Changing a nanobody against a bacterial acylphosphatase

Our target was an acylphosphatase from Burkholderiales, a small enzyme that hydrolyzes acyl phosphates. The site lay along an exposed strand and the helix beside it.

Here is the target sequence: MNPGDKNEAIECRLVRLRGRVQGVGYRDACLHHARAKGITGWVRNRADGSVEAMLQGSRRELDAMCNWLRDGVPGAWVDALELTQVPPPFDRLDRFERLPSL

And here is the starting nanobody: QVQLQESGGGLVQAGGSLRLSCAKSGRTIIPLNMGWFRQAPGKEREFVAAIAIFSDRTNYADSVKGRFTILRDKGMNTAYLQMNSLEPEDTAVYYCAANFRVRLNPDDFKFWGQGTQVTVSS

Predicted complex (target, then binder):
């Protein structure tokens, strides 16, 4: 275990995914992948057909997660991924949850 | 809003090299792709190269493959274009660009810098 990995700052990113991303198991795939990687946050559908997620973890973890979100979900077709860094201070989340649709 | 600023242009002799830089500033927005386009006088703007920020996947126009390399820093704020074996036909204004598209499409770049002149003399 590398000592530097324990000192990485926690980042927070808001992600909006557009394309064929609803009705294809996207949120459950996100939930399981995020939990397996120790990423906290949430995922939900939006009324405009997009999927929205909040992701918290190290820069390395979030870069890998965002790369996975592009094409890691079978049956989905992601056209665009709009990513916003949420600057501190932000509320630290301690789990990853699926939220009700908005 | 993504604000882009190019630097590193100039005059160079054929066979020479230049490195262009494109700095992203402002806002918290992180683009998925950064790229370079160029426009010679009297010609249409053409795609040169692009890099996907999270995967480092690259794409190049055929006219520059093997001579140009697109790179980025790990901070997600700067992209570079290393141009080797420059030829007079590489003379153009070079523009940095960015977008949020998962798949590369040169027509989908929406954010642009002001351009930097590259002149290759014979």
């Amino acid at each position: 275990m590398n000592p530097g990995d324990k000192n990485e700052a926690i980042e927070c990113r808001l992600v909006r995914l557009r394309g064929r991303v609803q009705g294809v198991g996207y949120r459950d795939a996100c939930l399981h992948h995020a939990r397996a990687k120790g990423i906290t946050g949430w995922v939900r559908n939006r009324a405009d057909g997009s999927v929205e997620a909040m992701l918290q973890g190290s820069r390395r973890e979030l870069d890998a997660m965002c790369n996975w979100l592009r094409d890691g979900v079978p049956g989905a077709w992601v056209d665009a991924l709009e990513l916003t860094q949420v600057p501190p201070p932000f509320d630290r989340l301690d789990r990853f949850e699926r939220l009700p649709s908005l | 809003q993504v604000q882009l600023q190019e630097s590193g242009g100039g005059l160079v002799q054929a066979g020479g090299s230049l490195r262009l830089s494109c700095a992203k500033s402002g806002r918290t927005i992180i683009p998925l792709n950064m790229g370079w386009f160029r426009q010679a006088p009297g010609k249409e703007r053409e795609f040169v190269a692009a890099i996907a920020i999270f995967s480092d996947r690259t794409n190049y126009a055929d006219s520059v493959k093997g001579r140009f390399t697109i790179l980025r820093d790990k901070g997600m704020n700067t992209a570079y274009l290393q141009m080797n074996s420059l030829e007079p036909e590489d003379t153009a204004v070079y523009y940095c660009a960015a977008n949020f598209r998962v798949r590369l499409n040169p027509d989908d770049f929406k954010f642009w810098g002001q351009g930097t002149q590259v002149t290759v003399s014979s």

Every structure and every effect on binding was computed, so take them as plausible guesses rather than measurements. Residues are numbered sequentially along each chain, not by an antibody scheme.

Let us first look at the starting complex. The target's strand ran from Trp77 to Gln85, and the nanobody made backbone hydrogen bonds along it: Thr28 and Ile30 in the CDR1 loop with the target's Gln85 and Leu83, and Phe100 and Val102 in CDR3 with its Leu81 and Asp79. The nanobody's Leu32 rested on Leu81, its Arg103 reached Trp77, Val78 and Asp79, and its Phe54, in CDR2, lay against the helix. Each mutant was made from the best design so far and compared with it, and every change was in the nanobody.

1. The predicted grip of the Thr28Gln + Ile29Val mutant neither tightened nor loosened. In CDR1, Gln28 kept the backbone hydrogen bond that threonine had made with the target's Gln85, and Val29, like isoleucine, only grazed its Leu83. A backbone bond needs no particular side chain, which may explain the tolerance. The starting design remained the best so far.

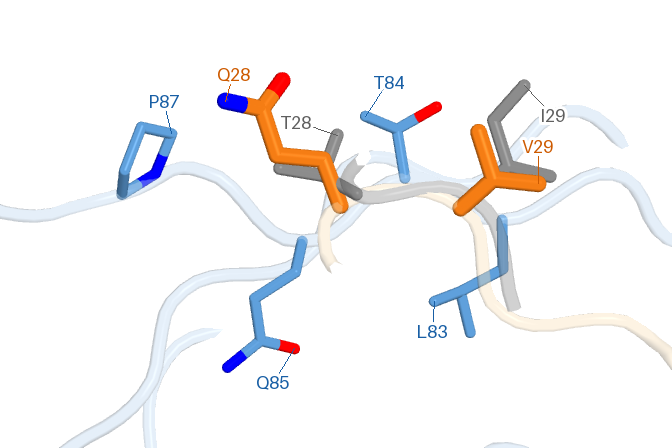
Thr28Gln + Ile29Val beside the target's Leu83, Thr84 and Gln85, with old side chains in gray, new ones in orange and target residues in blue. Here and below, any dashes link polar atoms that lie close in one sampled model; the discussion ignores those that don't recur across predictions.

2. As far as predicted binding went, Ile30Gly was highly detrimental. Ile30 had bonded through its backbone to the target's Leu83 while its side chain lay against Leu83 and Gln85. With glycine, the nanobody could not be placed reliably. Glycine can still make backbone bonds, so the likely costs were lost nonpolar contact and a floppier loop.

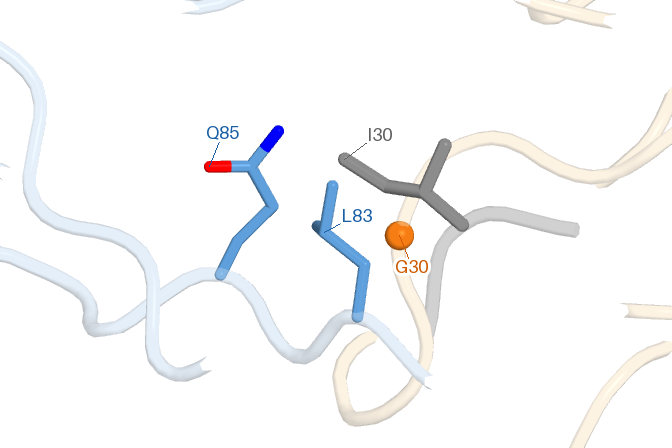
Ile30Gly with the target's Leu83 and Gln85.

3. With Leu32Phe + Phe100Val, binding was likely to be much poorer. Both positions had met the target's Leu81, Leu32 through its side chain and Phe100 through a backbone bond, and Phe100 had also leaned on its Glu82. No dependable complex emerged. The new ring may have crowded Leu81, or valine may have left a gap, but we cannot separate the two.

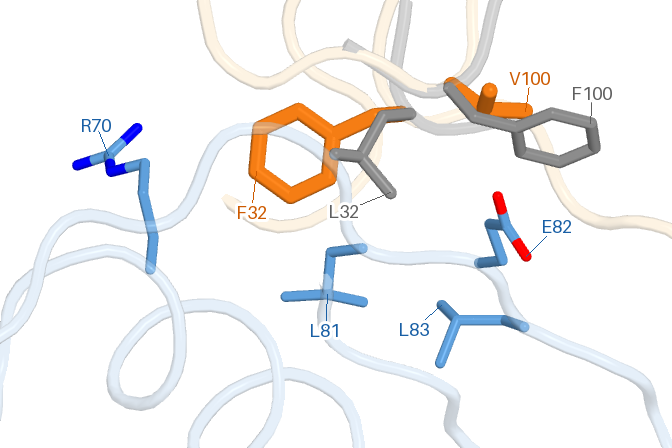
Leu32Phe + Phe100Val near the target's Arg70, Leu81, Glu82 and Leu83.

4. Ser55Gly + Arg101Ser left the modelled complex about as stable as before. In CDR2, position 55 lost a faint contact with the target's Asn67, while in CDR3, Ser101 still brushed Asp79 but no longer Ala80. Elsewhere, the nanobody's Asp56 and Arg57 gained salt bridges with the target's Arg70 and Asp71, respectively, and its Arg103 lost the bridge to Asp79. These shifts may have offset one another, and neither change was kept.

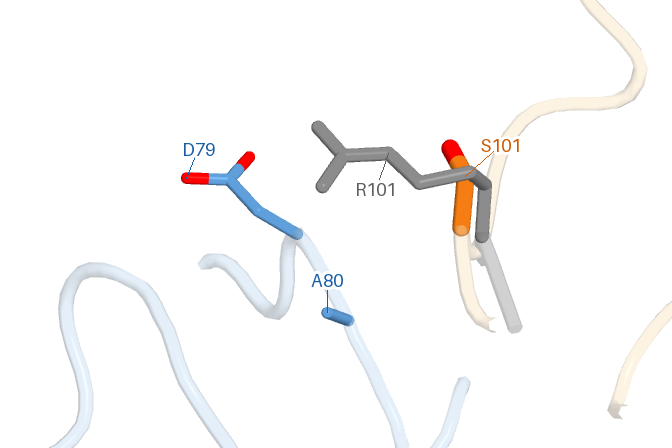
The Arg101Ser change with the target's Asp79 and Ala80.

5. The prediction for Ile30Asp suggested far poorer binding. Where isoleucine had covered the target's Leu83 and Gln85, aspartate gave no trustworthy arrangement of the two proteins. Burying a carboxylate against leucine means stripping away its water with little in return. Together with the glycine result, this suggested a need for nonpolar bulk at position 30.

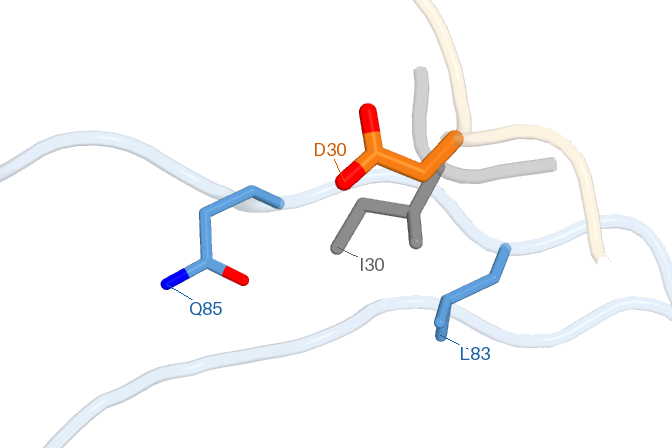
Ile30Asp overlaid on the earlier design's pose, beside the target's Leu83 and Gln85.

6. For Leu32Phe + Phe100Leu, predicted binding worsened sharply. The original pair had contacted the target's Leu81 and Glu82, whereas this mutant had no convincing placement. Leucine at 100 is closer to phenylalanine in size than valine is, yet it brought no rescue. Leu32Phe was common to mutants 3 and 6, which makes it a suspect, though both also removed the ring at 100.

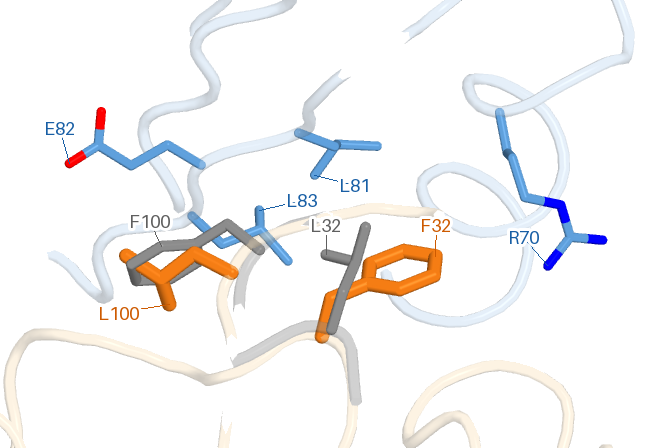
Leu32Phe + Phe100Leu with the target's Arg70, Leu81, Glu82 and Leu83.

7. The computed grip of the Arg101Ile + Arg103Ile mutant loosened greatly. Arg101 had only skimmed the target, but Arg103 had lain on its Trp77, hydrogen-bonded to the backbone of Val78 and formed a salt bridge with Asp79. The mutant's position on the target was left uncertain. Isoleucine can supply neither polar interaction, so position 103 was the likelier cause, although this pair could not establish that.

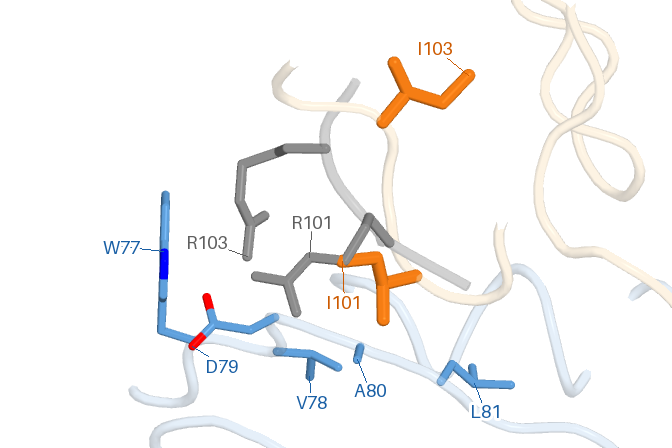
Arg101Ile + Arg103Ile superimposed on the earlier design's pose, along the target's Trp77 to Leu81.

8. Leu32Ala was expected to be severely detrimental to binding. Leu32 had nestled against the target's Leu81, and with alanine no credible complex was found. Notice that this time position 32 changed alone. A methyl group presumably could not fill the space that leucine had occupied, so even a residue with a short reach across the target can matter a great deal.

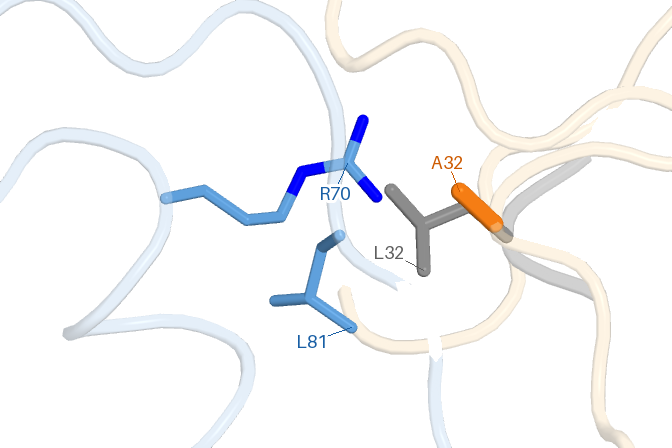
Leu32Ala near the target's Arg70 and Leu81.

9. With Arg103Thr, binding was likely to be far weaker. Arginine had spanned the target's Trp77, Val78 and Asp79, and the threonine mutant could not be docked with any certainty. Threonine can hydrogen-bond, but it is short and uncharged, and probably could not stand in for a long, positive side chain.

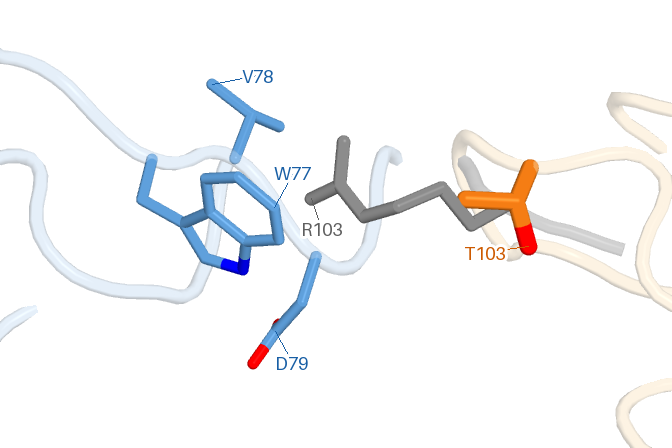
Arg103Thr with the target's Trp77, Val78 and Asp79.

10. Arg101Val + Val102Ile strongly destabilized the predicted complex. Val102 had sat among the target's Arg70, Val78, Asp79 and Ala80, with a backbone bond to Asp79, while Arg101 had been peripheral. No reliable binding mode remained. Branching close to the backbone at either position might have disturbed the loop, but the contacts did not reveal which change was responsible.

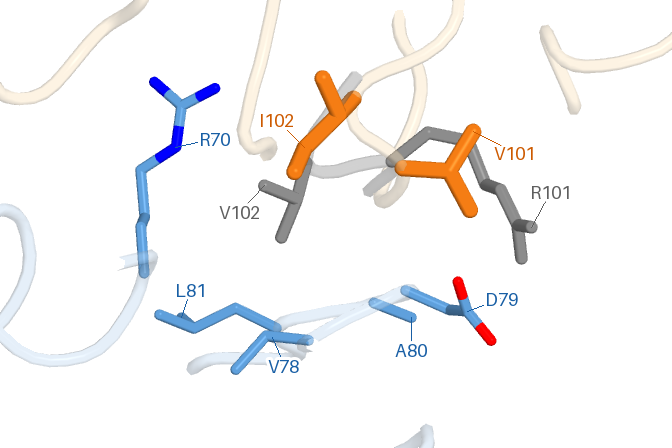
Arg101Val + Val102Ile beside the target's Arg70 and Val78 to Leu81.

11. The prediction for Val102Met suggested essentially unchanged binding. Methionine kept the backbone bond with the target's Asp79 and still pressed on Arg70 and Asp79, but no longer on Val78 or Ala80. Its flexibility may have let it fit. Surprisingly, the neighboring Arg103 lost its contacts with the target's Trp77, Val78 and Asp79, and the contacts do not explain why that cost so little. The starting design stayed in place.

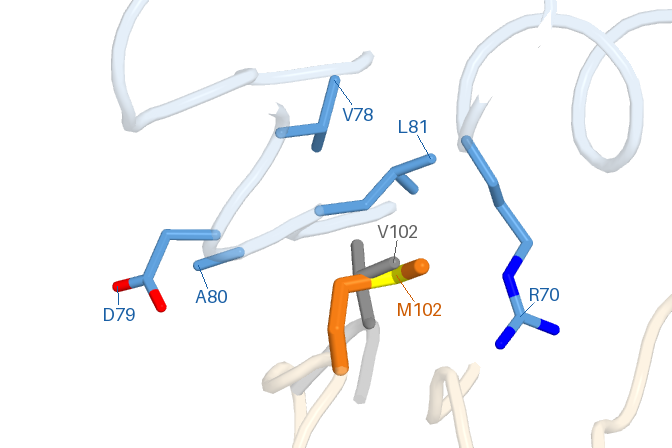
Val102Met with the target's Arg70, Val78, Asp79 and Ala80.

12. For Phe54Lys + Phe100Asn, computed binding fell steeply. Phe54 had lain across the target's Asp63, Cys66, Asn67 and Leu83, bridging helix and strand, and Phe100 had rested on its Glu82. The mutant found no well-defined position. Two broad nonpolar rings had become polar side chains, with the lysine possibly repelled by the target's nearby Arg70, but neither change can be blamed alone.

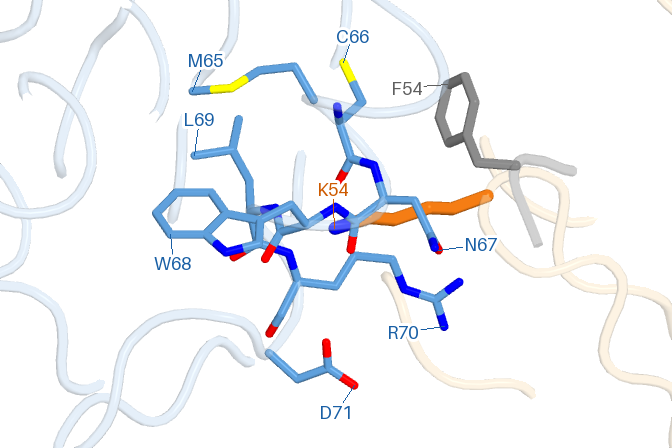
The Phe54Lys change laid over the earlier design's pose, beside the target's Cys66, Asn67 and Arg70.

13. The modelled grip of the Arg103Glu mutant loosened drastically. In place of arginine's contacts with the target's Trp77, Val78 and Asp79, there was no dependable interface to inspect. Glutamate would bring a negative charge toward Asp79. Since neutral threonine also fared badly, however, the absence of arginine may have been enough without any repulsion.

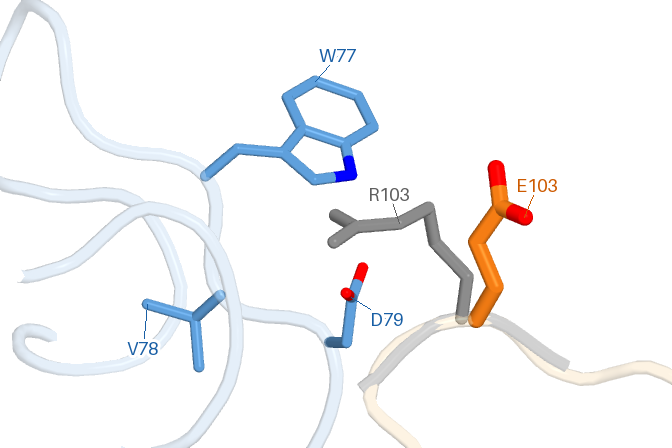
Arg103Glu next to the target's Trp77, Val78 and Asp79.

14. As far as predicted binding went, Thr28Asn + Ile53Tyr was beneficial. Asn28 preserved the backbone bond with the target's Gln85. In CDR2, Ile53 had made no consistent contact, whereas Tyr53 hydrogen-bonded to the target's Arg13 and lay against Arg13 and Leu83. A long ring tipped with a hydroxyl suits such a mixed polar and nonpolar surface, though neither change was tested alone. Both were carried forward in the new best design so far.

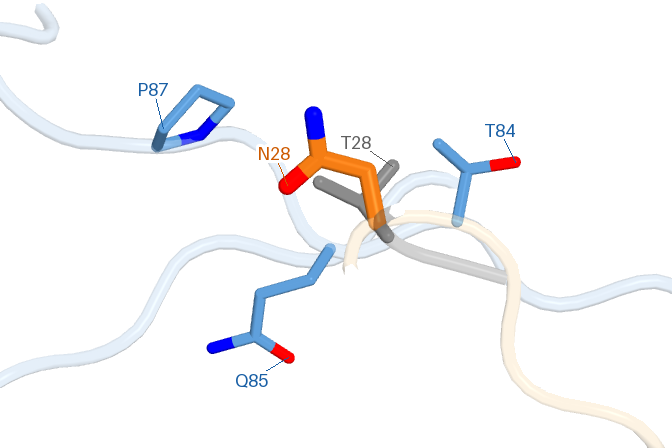
The Thr28Asn change near the target's Thr84, Gln85 and Pro87.

15. With Pro31Val, binding was likely to be much better. Yet neither proline nor valine at this CDR1 position made lasting contact with the target. The gain appeared next door, where Ile30 recovered the contact with the target's Gln85 that it had made in the starting design. Proline restricts the backbone, so replacing it may have let the loop settle more comfortably along the strand. This mutant became the best design so far.

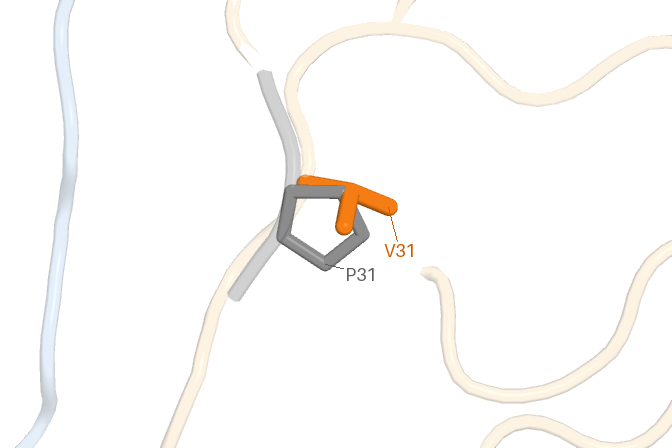
Pro31Val, with no target residue close enough to be drawn.

16. Asn28Gly greatly destabilized the computed complex. In the best design so far, Asn28 both bonded to the backbone of the target's Gln85 and rested against that residue. Glycine kept the bond but lost the snug contact. Threonine and glutamine had served with the backbone bond alone, so glycine's extra flexibility may have mattered as much as the missing contact. Asn28 stayed.

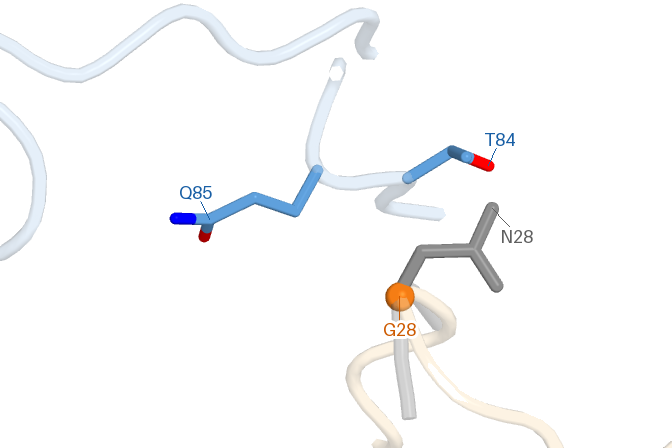
Asn28Gly beside the target's Thr84 and Gln85.

17. The prediction for Val102Lys + Arg103Ala suggested poorer binding. Lys102 still touched the target's Arg70 and gained a salt bridge with Asp71 and a hydrogen bond to the backbone of Val78. However, valine's backbone bond with Asp79 and its close fit against Val78 to Ala80 were gone, and Ala103 kept none of arginine's contacts. The lysine seemed to compensate only in part, and neither change was retained.

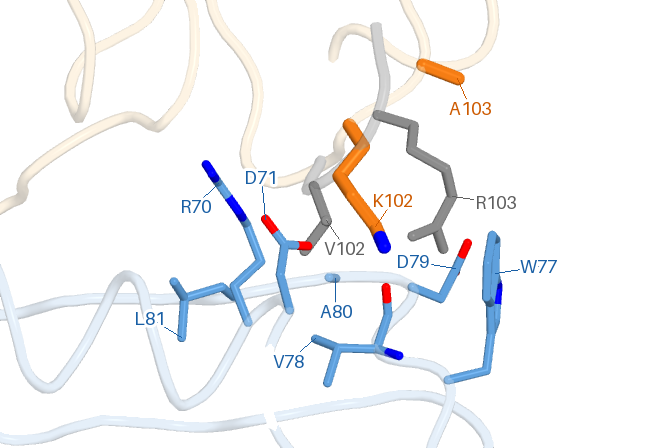
Val102Lys + Arg103Ala with the target's Arg70, Asp71 and Trp77 to Ala80.

18. For Leu32Pro + Phe54Trp, predicted binding worsened markedly. Leu32 had rested on the target's Leu81, and Phe54 by now touched Arg70 and Leu81 as well as Asp63, Cys66, Asn67 and Leu83. The mutant could not be positioned with confidence. Proline may have distorted CDR1, or tryptophan may have overfilled the space between helix and strand, and this pair could not tell us which.

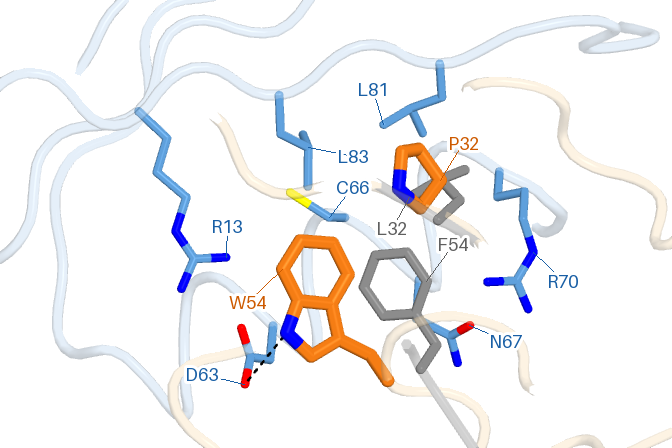
Leu32Pro + Phe54Trp among the target's Asp63, Cys66, Asn67, Arg70, Leu81 and Leu83.

The best design overall was therefore mutant 15, carrying Thr28Asn + Pro31Val + Ile53Tyr. It was predicted to bind far better than the starting nanobody, with a confidently modelled interface. In that complex, Tyr53 touched and hydrogen-bonded to the target's Asp63 instead of Arg13, so its exact partner was less certain.

Here is its sequence: QVQLQESGGGLVQAGGSLRLSCAKSGRNIIVLNMGWFRQAPGKEREFVAAIAYFSDRTNYADSVKGRFTILRDKGMNTAYLQMNSLEPEDTAVYYCAANFRVRLNPDDFKFWGQGTQVTVSS

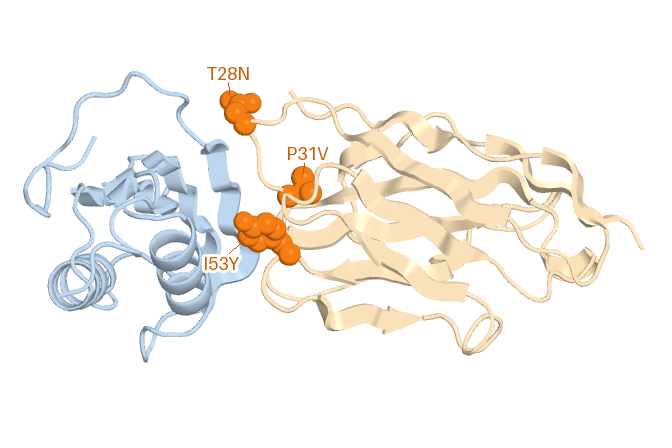
The whole final complex, with the target in pale blue, the nanobody in pale orange and side chains that differ from the start as orange spheres.

So what did this target want? The predictions favored a nanobody that followed its exposed strand, with backbone bonds from positions 28, 30, 100 and 102 to the target's Gln85, Leu83, Leu81 and Asp79. They favored nonpolar bulk over that strand, with Ile30 on Leu83 and Leu32 on Leu81, and valine over proline between them at 31. At 102, valine or methionine served. At 103 they preferred arginine beside the target's Trp77 and Asp79, even though its contacts were not present in every tolerated mutant. The best design also had asparagine at 28, tyrosine at 53 and phenylalanines at 54 and 100, though the evidence for those three aromatic rings came only from paired changes.

The predictions argued against glycine at 28 or 30, aspartate at 30, alanine at 32, and threonine or glutamate at 103. More tentatively, they also discouraged a ring at 32 and any replacement of the two phenylalanines.